Side-chain changes in a 77-residue minibinder against a PX domain-containing protein

The target is the PX domain-containing protein from Heterotrichida.

Target sequence: MELFIPSSQQVREGGKSYYVYKVEVRFAGWKNTLEKRYSEFLELHRVMKLLRRALHSPLPHFPGQHIWKQITGGLSDEDVEERRIELQNYMQALINSECAKNSTYFPEFVNLPENIRELWRTS

Starting binder sequence: MSSRSRFRRRFRNFLRRLRRRARRGRRGGKLSREELIEIFNEAFEVFRAVKRRSKEDEEDVDEFFDELERLFEEELD

The two are predicted to dock like this:
Amino acid sequence: MELFIPSSQQVREGGKSYYVYKVEVRFAGWKNTLEKRYSEFLELHRVMKLLRRALHSPLPHFPGQHIWKQITGGLSDEDVEERRIELQNYMQALINSECAKNSTYFPEFVNLPENIRELWRTS
Amino acid sequence: MSSRSRFRRRFRNFLRRLRRRARRGRRGGKLSREELIEIFNEAFEVFRAVKRRSKEDEEDVDEFFDELERLFEEELD
Repeated sequence: MELFIPSSQQVREGGKSYYVYKVEVRFAGWKNTLEKRYSEFLELHRVMKLLRRALHSPLPHFPGQHIWKQITGGLSDEDVEERRIELQNYMQALINSECAKNSTYFPEFVNLPENIRELWRTS
Repeated sequence: MSSRSRFRRRFRNFLRRLRRRARRGRRGGKLSREELIEIFNEAFEVFRAVKRRSKEDEEDVDEFFDELERLFEEELD
């Protein structure tokens, strides 16, 4: 499986502002493009941490929250770009992890078709 | 019954079953790797089913993870 997070985009909805990250995935001739928020990646990481505990299997580094920056004025463009790179590195390591390959959560997170999930798990 | 109430009931039933499995493992041996994977994947199916019905269940999400983490500290490790 190949995964990239090539860009981010600010979204404004009803006076709220947040960033979405474009996720590109390719595997076994299938490809997909998704948009995910940081909170969705954080949720994925929380799931993976529970599996890490159960399987005693390592996880890659997950980019930290910027709680103070989020409260006091939001992330700068540089903060978002750094987070994009870190999320990409995290996801690229995660697709090879024992935790991701033993979960049903991960393949659904990227919308991996059912018919190629076993091929990915054994790759 | 509200979707929040259905989630909490399904979640409590899942936790009760998980605690029974963990206690059997401690008395008669460890839960197998396959049993642990099955338990976690089932928990995530319950979680995703509830999340699909309500987009404002962020508190229930945090409660779900907090209870699982507590269970790990108390029953599985």

Everything below, complex structures and binding effects alike, is computed by a structure prediction model rather than measured, and real binding may differ.

1. The first mutant combines I37F and L68A in the starting design, which is the current lead. It is predicted to bind more weakly, so neither change is kept. Ile37, on the binder's second helix, packs against the target's Leu55 and Asn102; Leu68, on the third helix, packs against the target's Leu50. Neither new side chain settles into a clear position. Phe is bulkier than Ile and Ala much smaller than Leu, so a poorer fit at either site is plausible, but the pair can't be separated.

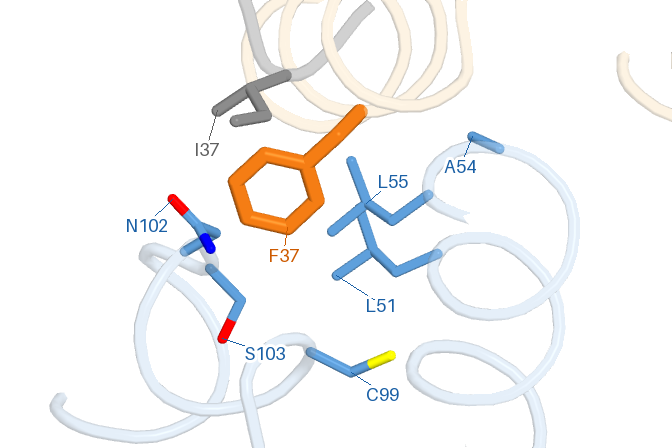
I37F laid onto the earlier design's pose, with the old side chain in gray, the new one in orange and target residues including Leu55 and Asn102 in blue. Only one of the repeated predictions is pictured each time, with dashes for its possible hydrogen bonds; the text goes by what most predictions agree on, which may be fewer bonds.

2. I37H, made alone on the same lead, is also predicted to bind more weakly, and it is dropped. Ile37 offers a greasy surface to the target's Leu55 and Asn102, while His37 has no well-defined placement. The likely problem is polarity: His is a poorer partner for Leu55 than a purely hydrocarbon side chain.

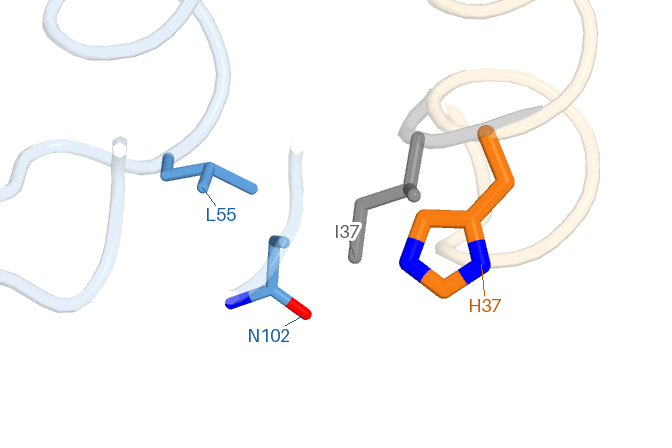
I37H laid onto the earlier design's pose, beside the target's Leu55 and Asn102.

3. Next come I37V and F65E together. This mutant is expected to bind much more weakly, and the lead stays as it was. Val37 is a trimmed version of Ile37. The more drastic swap is on the third helix, where Phe65 packs on the target's Arg46, Val47 and Leu50. Glu65 could in principle attract Arg46, but it can't replace an aromatic ring against Val47 and Leu50. That makes it the likelier culprit, though the pairing leaves this unproven.

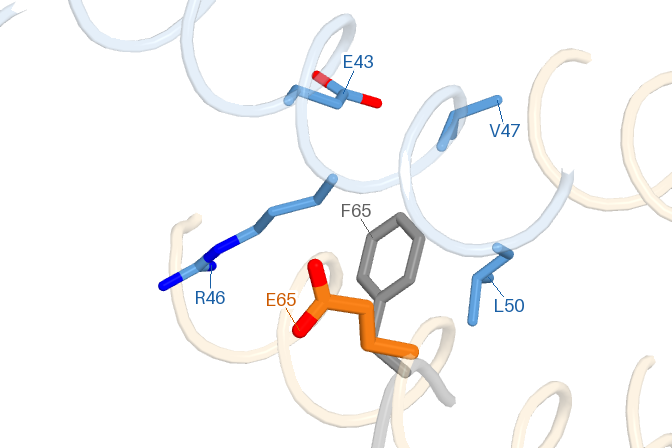
F65E near the target's Glu43, Arg46, Val47 and Leu50.

4. F44W plus L68I gives a mutant with weaker predicted binding than the current lead, so both are discarded. Phe44, on the second helix, sits among the target's Val47, Leu50, Leu51 and Tyr105, and Leu68 touches Leu50. Trp stays aromatic but is larger, and Ile has a different shape from Leu; neither is placed clearly. A tight pocket around position 44 would fit this result, but the pair doesn't isolate it.

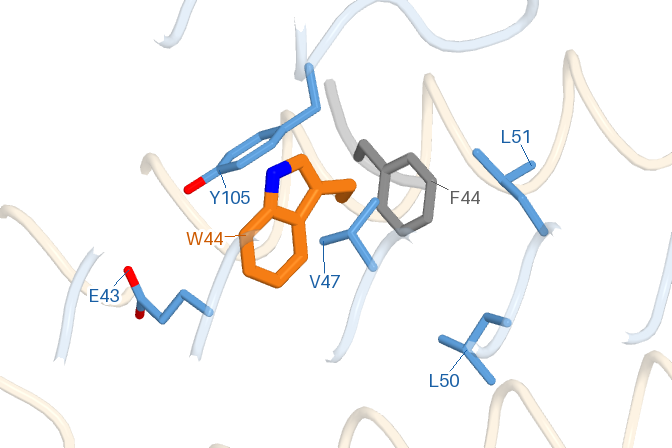
F44W with the target's Glu43, Val47, Leu50, Leu51 and Tyr105.

5. E73I is a single change on the third helix, and the model expects it to bind more weakly. Glu73 only grazes the target's Arg53, so little direct contact is at stake, and Ile73 has no dependable position. One possible reason is charge: Glu puts a negative group near a positive Arg, and Ile does not. The lead keeps Glu73.

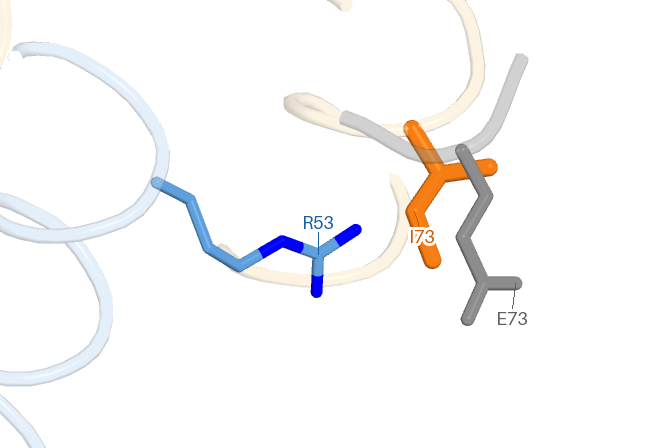
E73I beside the target's Arg53.

6. D77E, in the loop at the binder's C-terminal end, is predicted to bind more tightly, and this mutant becomes the current lead. Asp77 forms a salt bridge with the target's Arg53, and so does Glu77. The charge is unchanged and the side chain is one carbon longer, which may make Arg53 easier to reach. The contact itself is the same, so that reason is tentative.

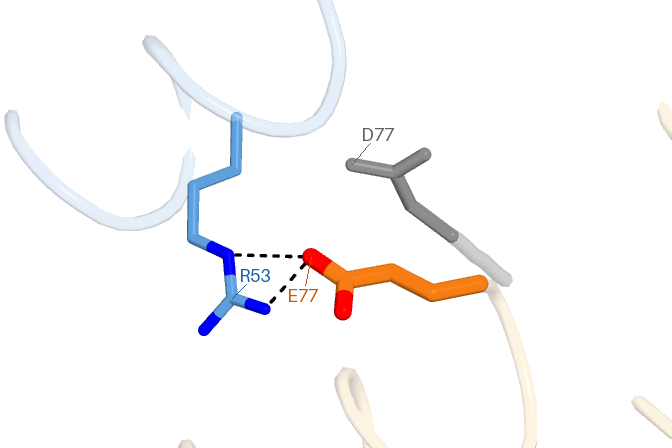
D77E facing the target's Arg53.

7. F44Q and R48L are now made together on the lead carrying Glu77. The mutant is predicted to bind far more weakly and is rejected. In this lead Phe44 packs on the target's Val47 and Tyr105, while Arg48 lies against Tyr105 and Glu108. Both new side chains lack a reliable pose. Gln44 puts a polar amide where a greasy ring was, and Leu48 gives up a positive charge near Glu108; either could hurt, and this test can't say which does.

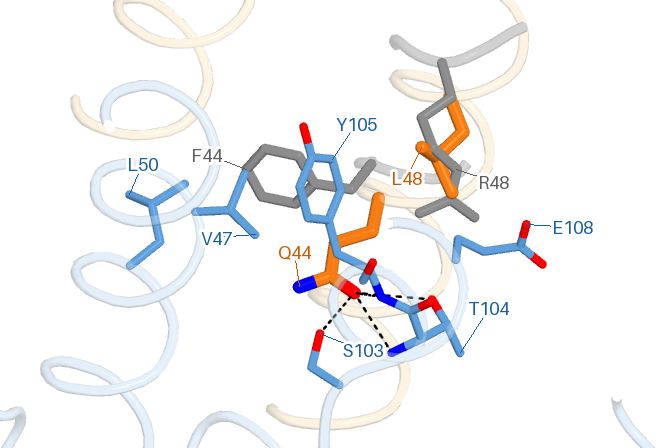
F44Q and R48L with nearby target residues including Val47, Tyr105 and Glu108.

8. Here F40H, on the second helix, is paired with E58D, in the loop between helices two and three. The mutant is predicted to bind more tightly, so both changes join the lead. Phe40 packs on the target's Leu50. His40 packs on Leu50 and Leu51, and its side chain also hydrogen-bonds to the backbone of the target's Val47. Glu58 merely brushes the target's Ser39, and Asp58 has no lasting contact. Elsewhere, the binder's Glu69 gains a salt bridge to the target's Arg46 as Asp62 loses its own. His40's mix of ring and polar atoms is a reasonable explanation, although E58D is not ruled out as a contributor.

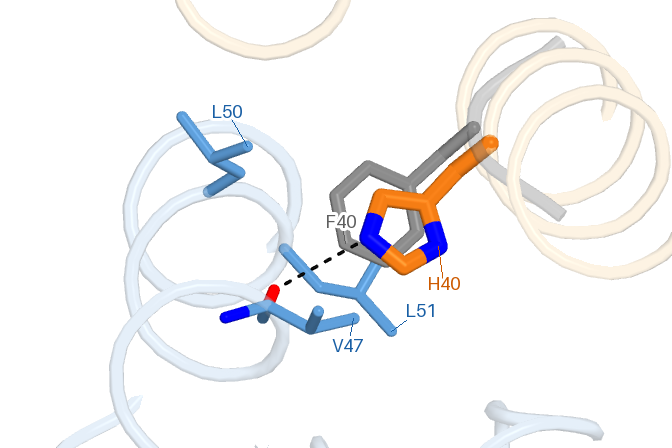
F40H with the target's Val47, Leu50 and Leu51.

9. K51Q and E69D are tried together on the lead with His40, Asp58 and Glu77. Predicted binding is much weaker, and neither is kept. Lys51 forms a salt bridge with the target's Glu43; Glu69 forms one with Arg46 and also packs on Leu50. Gln51 has no charge to offer Glu43, while Asp69 keeps its charge on a shorter arm. Both replacements are poorly placed in the model, and the loss could come from either.

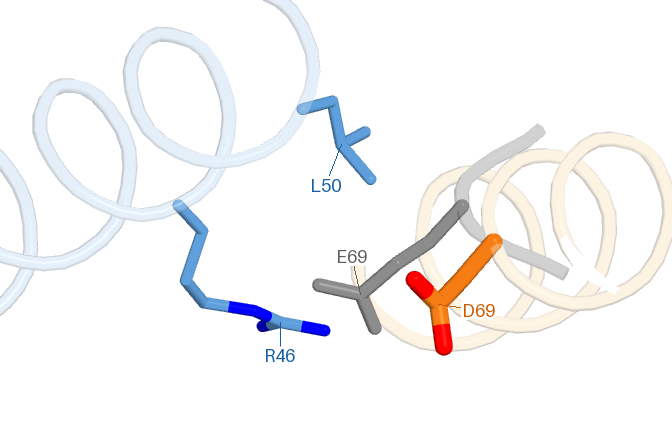
E69D laid onto the earlier design's pose, near the target's Arg46 and Leu50.

10. L76N, a lone change in the C-terminal loop, is expected to bind much more weakly. That is hard to read from the interface: Leu76 has no steady contact with the target, and Asn76 just grazes Arg53. The binder's Leu36 stops packing on the target's Ala54, yet Phe44 picks up Leu51 and Tyr105. The contacts do not account for so large a drop. The lead retains Leu76.

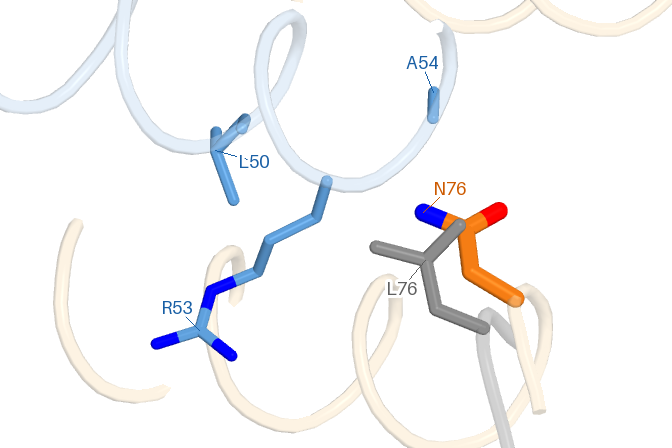
L76N with the target's Leu50, Arg53 and Ala54.

11. The next mutant joins R52D, on the second helix, to L76F. It is predicted to bind more weakly, and the lead is unchanged. None of the four side chains, old or new, holds a steady contact with the target, and the model even adds some elsewhere, such as a salt bridge from the binder's Asp62 to the target's Arg46. Again the listed contacts offer no explanation, and the two changes can't be told apart.

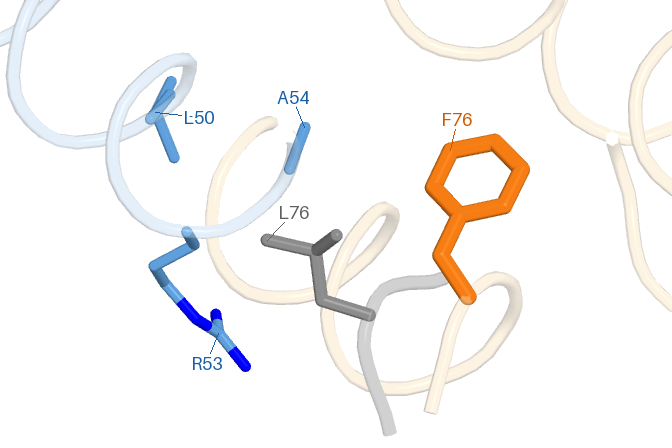
L76F with the target's Leu50, Arg53 and Ala54.

12. F44Y is combined with E56Q, and the prediction is much weaker binding, so the lead keeps Phe44 and Glu56. Phe44 packs on the target's Val47 and Leu50; Glu56, in the loop after the second helix, makes a salt bridge with the target's Arg37. Tyr44 brings a hydroxyl to a greasy site, and Gln56 removes the charge that pairs with Arg37. Both are plausible losses, neither side chain is confidently positioned, and the blame can't be divided.

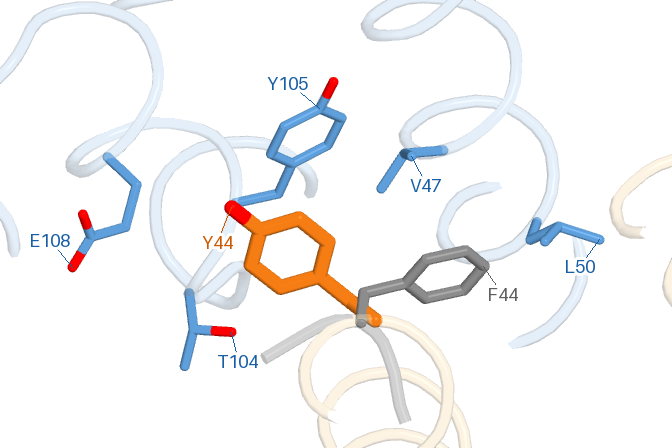
F44Y with target residues including Val47, Leu50 and Tyr105.

13. F65I, on its own, is predicted to bind far more weakly and is not adopted. Phe65 packs on the target's Glu43, Arg46 and Val47, whereas Ile65 holds on to Arg46 alone. Ile is greasy but smaller and has no flat ring, which probably explains the reduced coverage. New contacts from the binder's Asn41 and Phe44 do not make up for it.

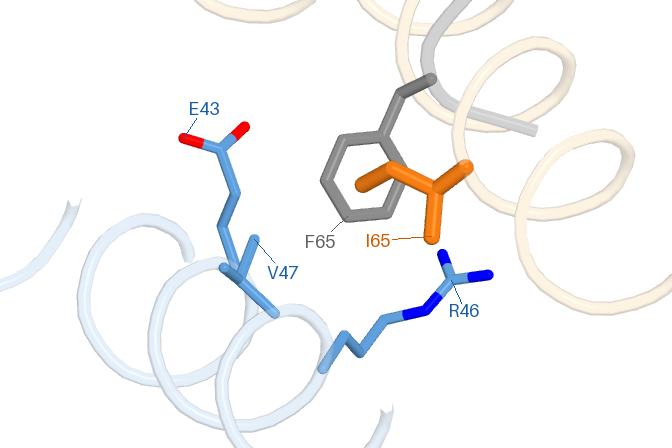
F65I beside the target's Glu43, Arg46 and Val47.

14. D66H and E69W alter two neighboring acids on the third helix, and the mutant is expected to bind much more weakly. Asp66 and Glu69 both form salt bridges with the target's Arg46. His66 has no steady contact, and Trp69 packs on Leu50 and Arg53 but has no charge for Arg46. Losing both negative partners of one Arg is the likely cost, though their shares are unknown. Both acids stay in the lead.

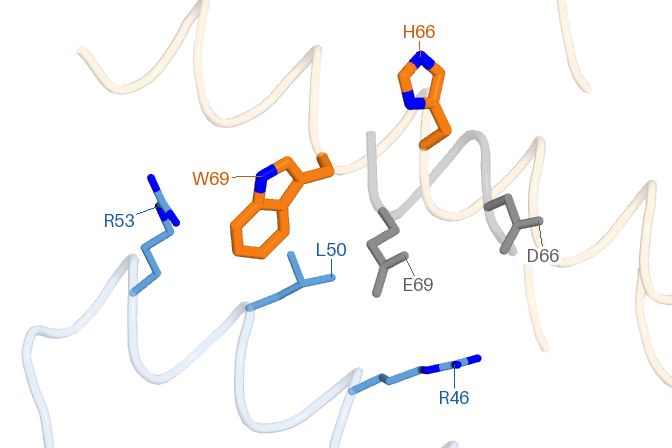
E69W and D66H around the target's Arg46, Leu50 and Arg53.

15. L36V and H40E, both on the second helix, give a mutant with far weaker predicted binding, and the lead keeps its residues. Leu36 packs on the target's Ala54; His40 packs on Leu50 and Leu51 and hydrogen-bonds to the backbone of Val47. Val36 is smaller, and Glu40 sets a negative charge beside two Leu residues, which seems the harsher change. Neither has a settled pose, so this remains a guess.

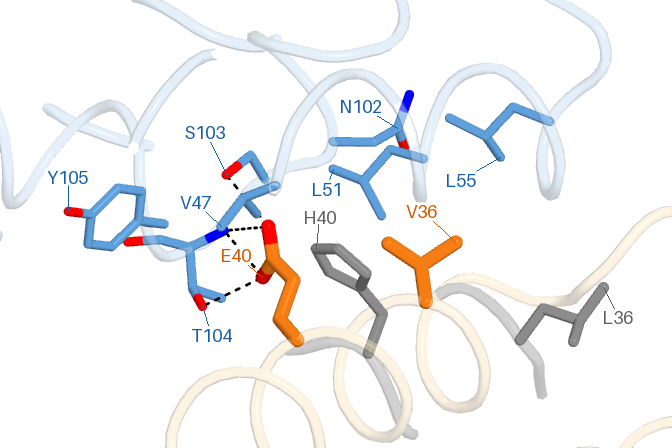
H40E and L36V with target residues including Val47, Leu51 and Leu55.

16. I37M with F47Y is predicted to bind much more weakly, and it is set aside. The contacts suggest nothing of the kind. Met37 keeps the target's Leu55 and Asn102 and adds Leu51, while Tyr47 still packs on the target's Glu43 and gains a hydrogen bond to it. The contacts leave this result unexplained, and more of them evidently need not mean a better prediction.

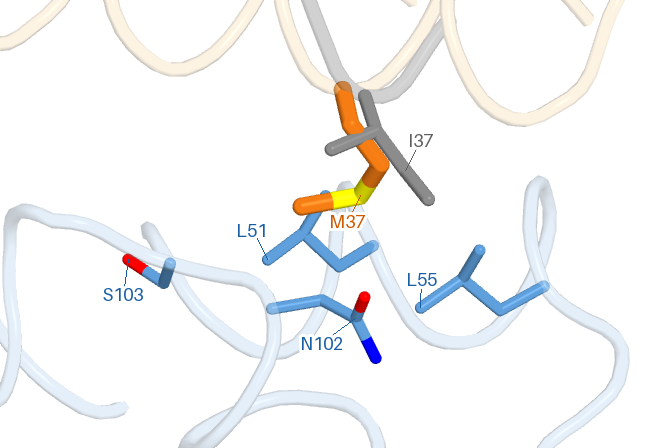
I37M near the target's Leu51, Leu55, Asn102 and Ser103.

17. R48L returns, this time with E77N. The mutant is predicted to bind more tightly, so Leu48 and Asn77 enter the lead. Leu48 still packs on the target's Tyr105 and Glu108, as Arg48 does. Nearby, the binder's Phe47 gains packing on Tyr105, and Arg52 gains a salt bridge with Glu108. Glu77 has no steady contact in this lead, and Asn77 only skims Arg53. A greasy side chain against Tyr105, with Arg52 supplying the charge for Glu108, is a sensible reading, but E77N may also contribute.

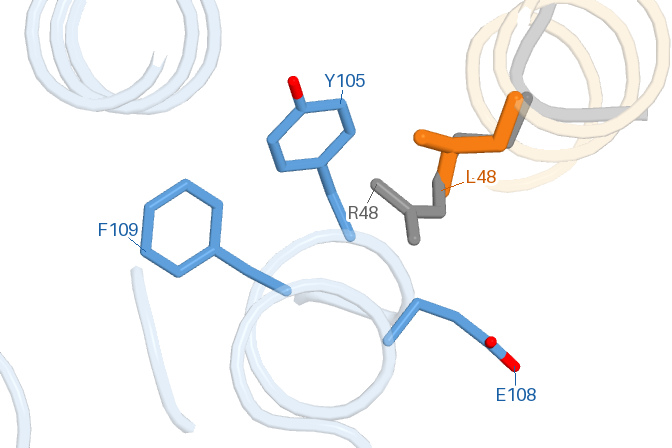
R48L with the target's Tyr105, Glu108 and Phe109.

18. F65L, a single change, is predicted to bind far more weakly than the current lead and is not carried forward. Phe65 covers the target's Glu43, Arg46 and Val47; Leu65 packs only on Arg46. As with Ile at this site, a smaller side chain without a ring appears unable to span the same surface, and extra contacts from the binder's His40 and Phe44 don't compensate.

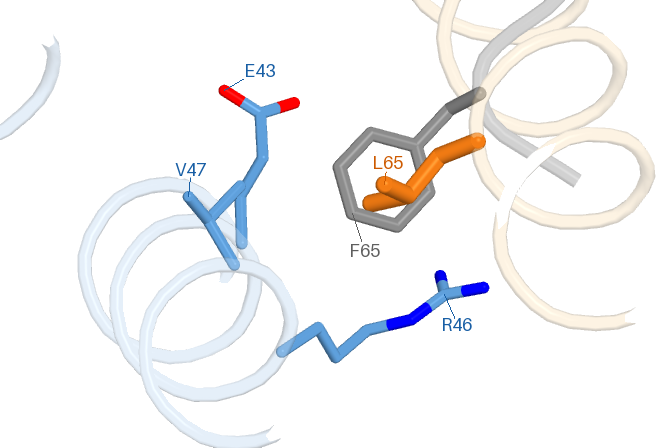
F65L beside the target's Glu43, Arg46 and Val47.

The best design overall is therefore the mutant from paragraph 17, which differs from the start by F40H, R48L, E58D and D77N and is predicted to bind much more tightly than it.

Final binder sequence: MSSRSRFRRRFRNFLRRLRRRARRGRRGGKLSREELIEIHNEAFEVFLAVKRRSKEDDEDVDEFFDELERLFEEELN

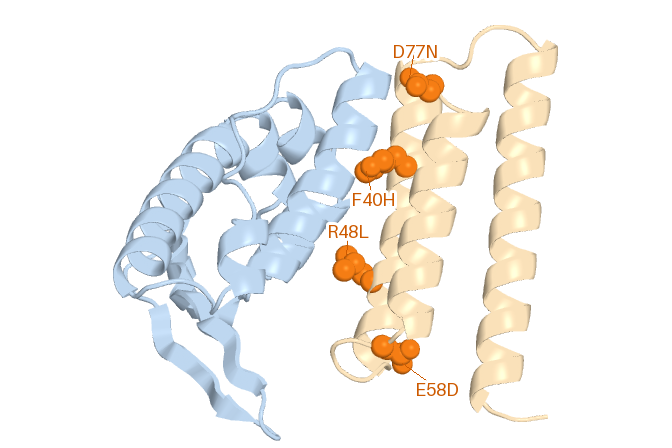
The whole final complex, with the target in pale blue, the binder in pale orange and the side chains that differ from the start as orange spheres.

What the predictions favor for this target is a greasy center ringed by matched charges. Phe65 is the clearest case: Ile and Leu each fail there alone, so keep the aromatic ring against the target's Arg46 and Val47. Keep Phe44 too, though Trp, Gln and Tyr were only tried alongside other changes. Ile37 suits the site by Leu55 and Asn102; His fares worse alone, while Phe, Val and Met fare worse only in pairs. Position 40 favors His over Phe, and position 48 accepts Leu beside Tyr105, each with the doubt of a paired change.

Around that center, favor acids facing the target's Arg37, Arg46 and Arg53 (Glu56, Asp66, Glu69 and Glu73) and bases facing Glu43 and Glu108 (Lys51 and Arg52). Only Glu73 was tested alone. Position 77 is tolerant, but Leu76 is best left alone even though its contacts don't show why. Avoid polar or charged swaps in the greasy center, and don't judge a change by its number of contacts alone.